The target was UPF0235 protein emb_1c0171 from Actinomycetota, or possibly one domain of it.

Target sequence: MGVVFGVKVTPKARSNGCDGWSGAELAVRVTAAPDRGQANAAVCAVIADALGVPKSSVRVVRGHTSRHKLVEVDGVDEPDLERAFGPRPTPLL

Starting nanobody, numbered sequentially along the chain: QLQLVESGGGLVQAGGSMRLSCAASRNIVDYPTGWHRQAPGKQRELVAKIIDDNPFMADSVKGRFTISRDNTKNTVYLQMNSLKVEDTAVYYCAALHMDNFDFYWGQGTQVTVSS

The two are predicted to dock like this:
């Protein structure tokens, strides 16, 4: 079972990257445009690279057209997320 | 504000079955929901979740537990079969509000599995 967490996306940024937790959401910047699924693919790639997992292990499960998304990652656990992105105060769903 | 109330816990012998219910104070069709548990001296852990009618179970309970939802009753269920002593815990219902990512939690219901 994969872990699920919130992501807040900044599209059309100058660079791709993760900026850590902003509340319960991981802040993710992507250079991709905000529509037509291009941002979703870029978000999954950035998260996969940060976790060292295949891109196919990362998917958007809610919020496909929103800057506020739920993302699921297979093959990782809560300590893996904390190592990559820092500690979280709230449990995963 | 969403309120969640768990019920159905109690004492059961190992190998037995039990169904937990989580009644929500309003419609929860758009809320990712799940069950967590916390055994004495252990961290709270996710047991099962359901997102857009897609169920997921933790490996420790896969094949034994089933999560389901009845949207007409605003209720989430956890069917627990083949219970083990290791399943003894307080079980919490949780729902995620997507607009602000706040968790709503129930009060918990005790499940005790005796050998």
């Amino acid at each position: 079972m994969g872990v699920v967490f919130g992501v807040k996306v900044t599209p059309k940024a100058r660079s791709n990257g993760c900026d850590g937790w902003s509340g319960a959401e991981l802040a993710v910047r992507v250079t991709a445009a905000p529509d037509r699924g291009q941002a979703n693919a870029a978000v999954c790639a950035v998260i996969a690279d940060a976790l060292g997992v295949p891109k196919s292990s990362v998917r958007v499960v809610r919020g496909h057209t929103s800057r506020h998304k739920l993302v699921e990652v297979d093959g990782v656990d809560e300590p893996d997320l904390e190592r990559a992105f820092g500690p979280r105060p709230t449990p995963l769903l | 504000q969403l309120q969640l109330v768990e019920s159905g816990g109690g004492l059961v012998q190992a190998g037995g079955s039990m169904r937990l219910s989580c009644a929500a104070s309003r419609n929860i069709v758009d809320y990712p929901t799940g069950w967590h548990r916390q055994a004495p001296g252990k961290q709270r852990e996710l047991v099962a979740k359901i997102i857009d009618d897609n169920p997921f179970m933790a490996d420790s309970v896969k094949g034994r537990f089933t999560i389901s939802r009845d949207n007409t009753k605003n209720t989430v269920y956890l069917q627990m079969n083949s219970l083990k002593v290791e399943d003894t815990a307080v079980y919490y219902c949780a729902a995620l509000h997507m607009d602000n990512f706040d968790f709503y939690w129930g009060q918990g219901t005790q499940v005790t599995v005796s050998s």

All structures and binding effects described here were inferred by computation, not observed in experiments.

The first candidate combined D52W in CDR2 with M98Y in CDR3, and it ranked worse than the starting sequence. Binder D52 had formed a salt bridge with target R62, while M98 lay against target R62 and L70. The candidate could not be placed reliably on the target, so the lost charge pair and the bulk of the new rings were only possible explanations.

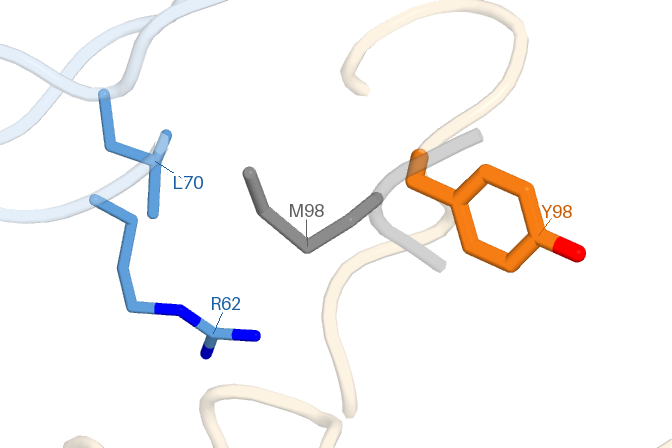
M98Y overlaid on the parent's pose near target R62 and L70, with the old side chain gray, the new one orange and target residues blue. Only one of the repeated predictions is pictured each time, with dashes for its possible hydrogen bonds; the text goes by what most predictions agree on, which may be fewer bonds.

G34L with L96I also ranked worse. Binder G34, in CDR1, had only grazed target L93, and L96, in CDR3, had rested against target L70 and L93. No dependable complex emerged. Both replacements were hydrophobic, which suggested a problem of size or shape near these target leucines.

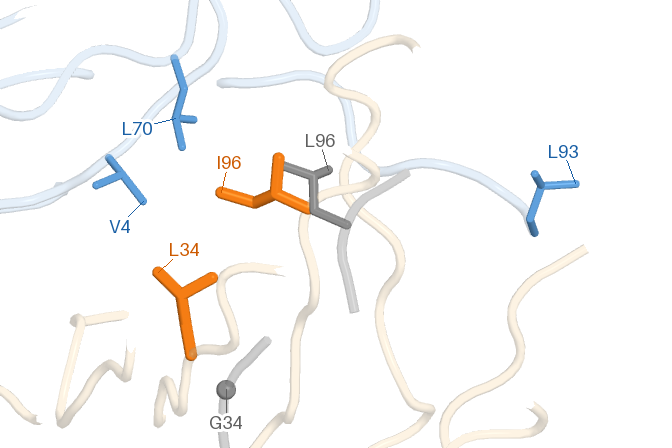
L96I and G34L beside target V4, L70 and L93.

On its own, the CDR3 replacement F103W ranked worse than the parent sequence. The phenylalanine had leaned on target L93, whereas the tryptophan candidate had no well-defined binding mode. The larger indole may have been hard to accommodate beside the target's C-terminal loop.

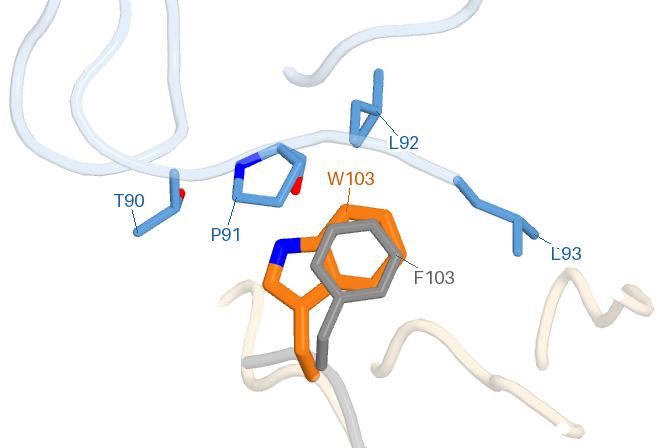
F103W with target T90, P91, L92 and L93.

F56S, in CDR2, ranked better and became part of the parent sequence. Serine kept the contact that phenylalanine had made with target M1, and binder F103 gained one with target P91. An aromatic ring appeared unnecessary beside the target's N-terminus, and a small polar residue may have let the nanobody settle more favorably.

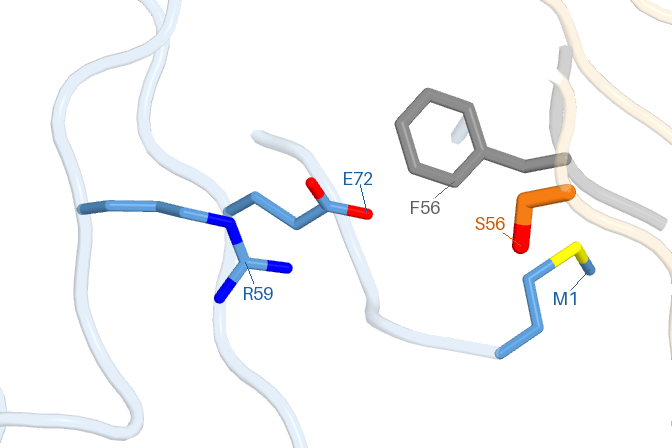
F56S near target M1, R59 and E72.

A candidate carrying D52S and F101V ranked far worse. In the parent sequence, D52 paired with target R62, and the CDR3 ring of F101 spread over target G6, E25, K69 and L70. Serine removed the charge and valine offered much less surface to cover those strands. Either loss could have mattered, but the modelled complex was too uncertain to tell.

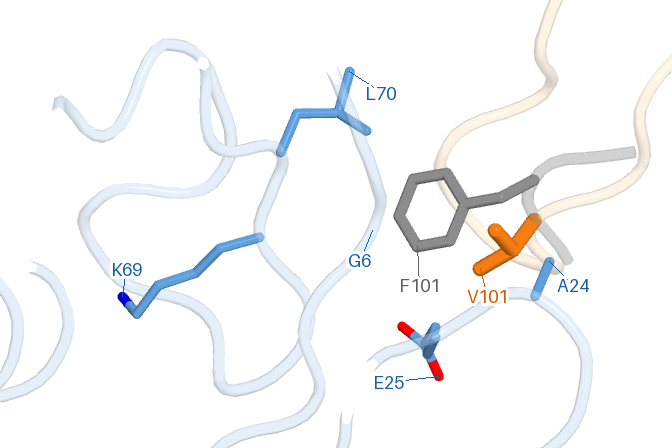
F101V with target G6, A24, E25, K69 and L70.

Pairing A58W with F103I left the ranking about the same, and neither was kept. In CDR2, tryptophan turned a marginal contact with target M1 into fuller contact with target M1 and D77. Isoleucine reached only target P91, where F103 had covered P91, L92 and L93, and binder K49 drew away from target L93. Gains and losses may have offset each other.

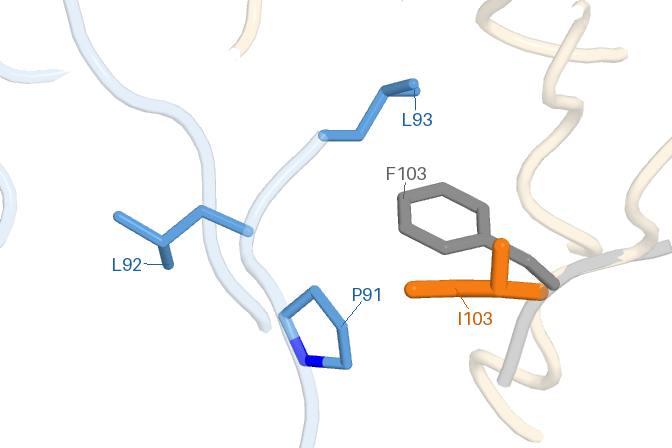
F103I beside target P91, L92 and L93.

With K49L and M98E, the nanobody ranked far worse. Binder K49, in CDR2, had touched target M1, V4 and L93, hydrogen-bonded to the backbone of target G2 and formed a salt bridge with target E72. Leucine could make neither polar interaction, while glutamate put a charge where M98 had met target L70 and R62. Both were plausible costs, although no trustworthy placement was obtained.

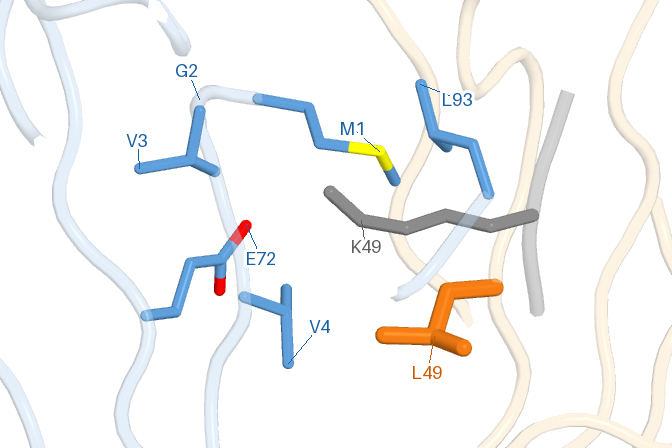
K49L among target M1, G2, V3, V4, E72 and L93.

N54R, in CDR2, ranked level with the parent sequence and was set aside. The asparagine had had no consistent partner. Arginine formed a salt bridge with target E72 but also approached the positive charge of target R59, so repulsion may have cancelled the attraction. A backbone hydrogen bond also appeared between binder V29 and target R62.

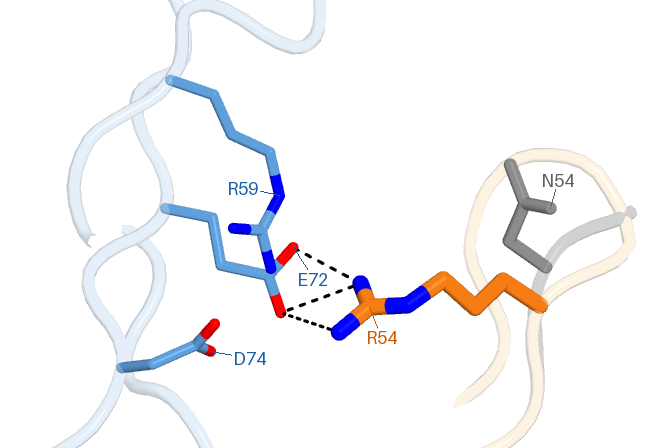
N54R near target R59, E72 and D74.

The single replacement G34Y ranked far worse. Glycine had sat at the edge of contact with target L93, and with tyrosine the complex could not be modelled convincingly. Taken with the earlier leucine candidate, this suggested little room for a large side chain at binder position 34.

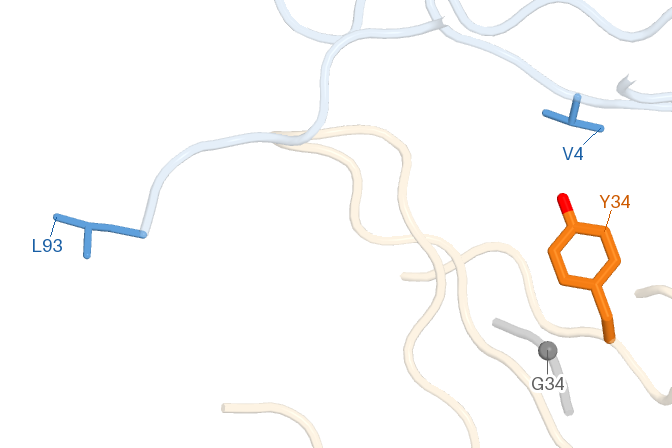
G34Y beside target V4 and L93.

K49Y together with F103V ranked about the same, leaving the parent sequence unchanged. Tyrosine retained the contacts with target M1, V4 and L93 and hydrogen-bonded to target E72, though the salt bridge and the bond to target G2 were gone. Valine touched only target L92. Binder L96 and F101 also gained that leucine as a partner, while S56 lost target M1 and F101 lost target L70. A long hydrogen-bond donor seemed able to stand in for lysine in this rearranged interface.

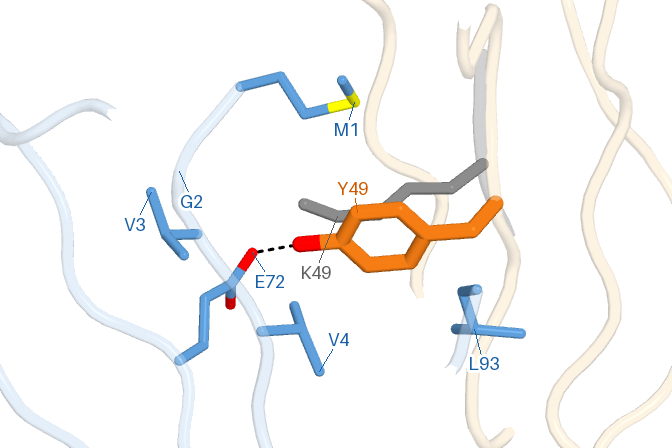
K49Y among target M1, G2, V3, V4, E72 and L93.

Next came G34M with F101L, which ranked worse. Methionine again added bulk where glycine had skimmed target L93, and leucine replaced the flat ring that had covered target G6, E25, K69 and L70. The new contacts could not be established, so crowding, poorer coverage or both may have been responsible.

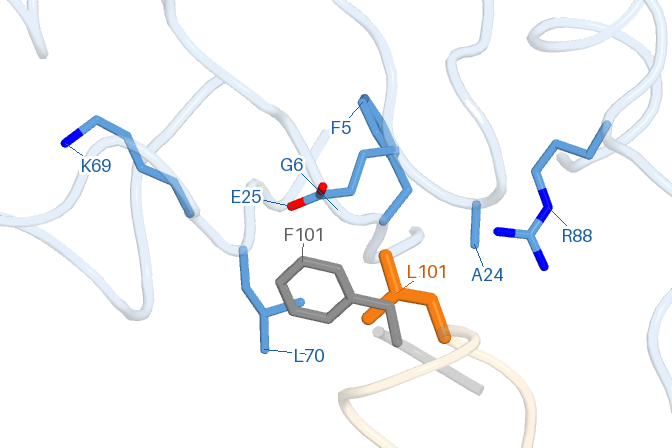
F101L with nearby target residues including G6, E25, K69 and L70.

The combination of P32S in CDR1 and L96K ranked far worse. Both original residues had made nonpolar contact with target L70 and L93, and the candidate found no reliable orientation. Burying a lysine charge against leucines would be expected to weaken binding, but its effect was not separated from that of the serine.

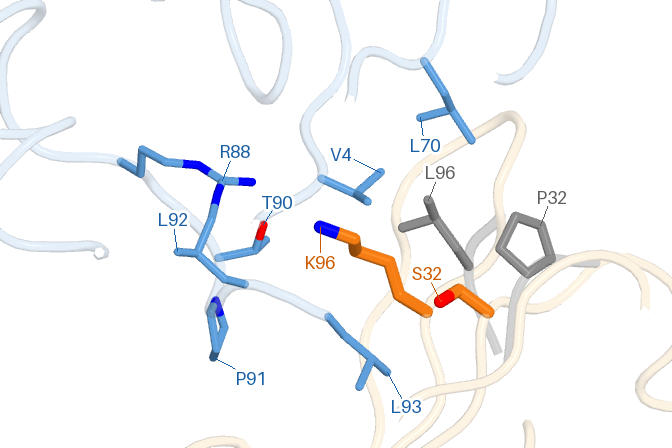
L96K and P32S with target residues including V4, L70 and L93.

Y31R and P32A, both in CDR1, ranked far better and were carried forward. Y31 had brushed target R62, whereas arginine had no persistent partner. Alanine kept only a faint contact with target L93 in place of proline's contacts with L70 and L93. Binder D30 exchanged its backbone hydrogen bond to target R62 for a salt bridge, and K49 lost its packing against target M1 and V4. The loop may have shifted to favor that charge pair, but the contacts did not readily explain so large a gain.

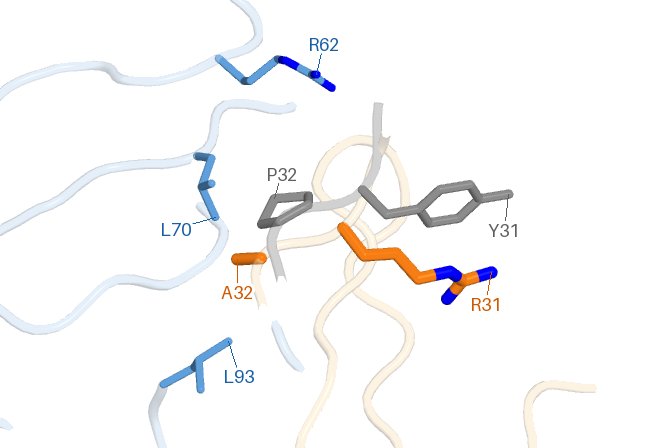
P32A and Y31R near target R62, L70 and L93.

Against this new parent sequence, A32V with M98W ranked far worse. Valine met target L93 more fully, but tryptophan touched only target R62, giving up methionine's contact with L70. Binder D30 lost its salt bridge, I51 lost target V4 and F101 traded target H68 for A24, although F103 gained target L93. The bulky ring may have disturbed the area around target R62, but neither replacement was tested alone.

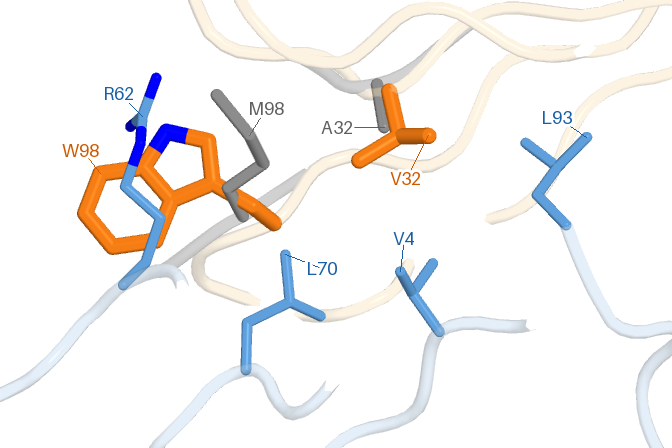
M98W and A32V with target V4, R62, L70 and L93.

The CDR1 pair A32R and T33I likewise ranked far worse. Each original residue had made only glancing contact with target L93, and the candidate's placement was uncertain. A long, charged arginine may have suited that nonpolar spot poorly, or isoleucine may have altered the loop's shape.

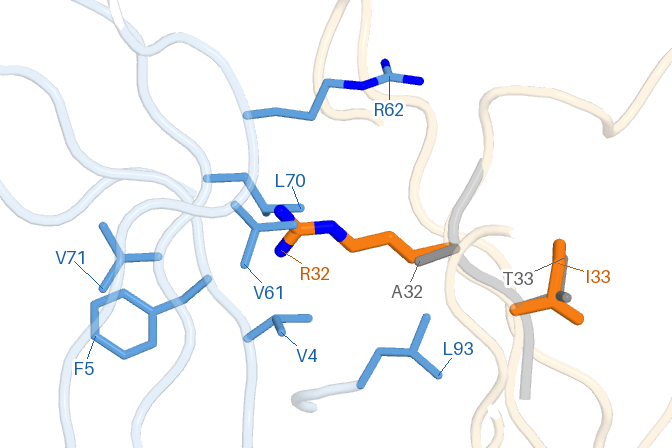
A32R and T33I overlaid on the parent's pose, with target residues including V4, R62, L70 and L93.

When A32V was combined with N54R, the candidate ranked better, and both replacements were kept. Valine lay against target V4 and L93, where alanine had scarcely reached L93, and arginine added a salt bridge with target E72. Binder A94 and F103 also picked up target L93, while I51 lost target V4. N54R alone had been neutral in an earlier parent sequence, so the gain may have come from valine, the pairing or the changed background.

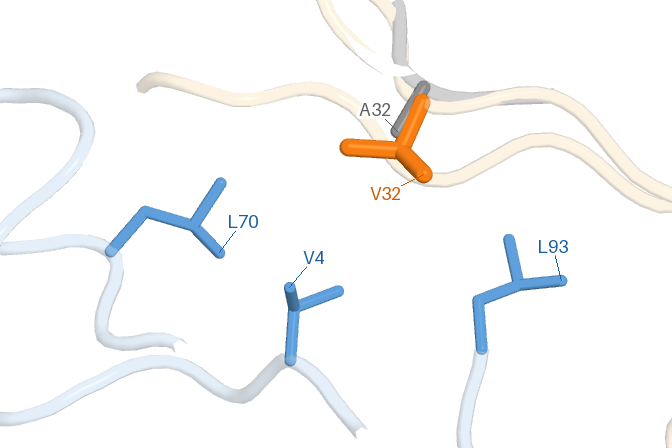
A32V beside target V4, L70 and L93.

That candidate was the best overall. With Y31R, P32V, N54R and F56S relative to the start, it ranked far better than the starting nanobody, and its interface was predicted with confidence.

Final sequence: QLQLVESGGGLVQAGGSMRLSCAASRNIVDRVTGWHRQAPGKQRELVAKIIDDRPSMADSVKGRFTISRDNTKNTVYLQMNSLKVEDTAVYYCAALHMDNFDFYWGQGTQVTVSS

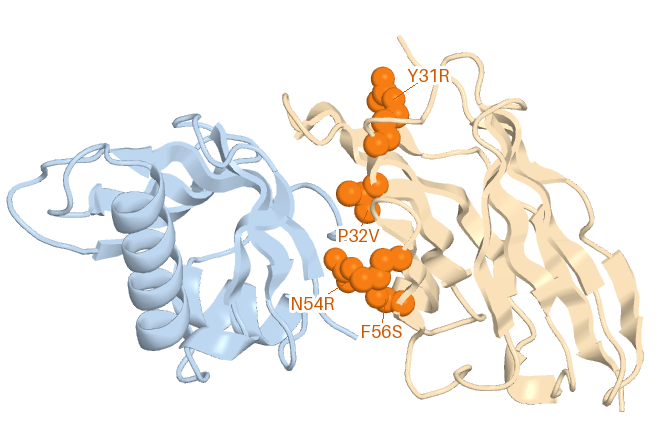
The whole final complex, with the target pale blue, the binder pale orange and side chains that differ from the start as orange spheres.

Overall, the predictions favored closely fitted nonpolar contact around target V4, L70 and L93. In the best design, binder V32 met target V4 and L93, the flexible M98 met target R62 and L70, and the aromatic F101 covered the neighboring strands. Binder L46, A94, F103 and W105 lined the target's C-terminal loop, and H36 hydrogen-bonded to the backbone of target L92. Polar partners completed the site: acidic D30 and D99 for target R62, basic R54 for target E72, and a long hydrogen-bond donor at binder position 49. Beside target M1, a small serine at position 56 was preferred to phenylalanine.

The predictions most directly disfavored bulk at binder position 34 and tryptophan at 103. Evidence from paired replacements, and therefore less certain, also argued against charge at 32, 96 or 98, large rings at 98, aliphatic substitutes for F101, leucine at 49 and loss of the acid at 52.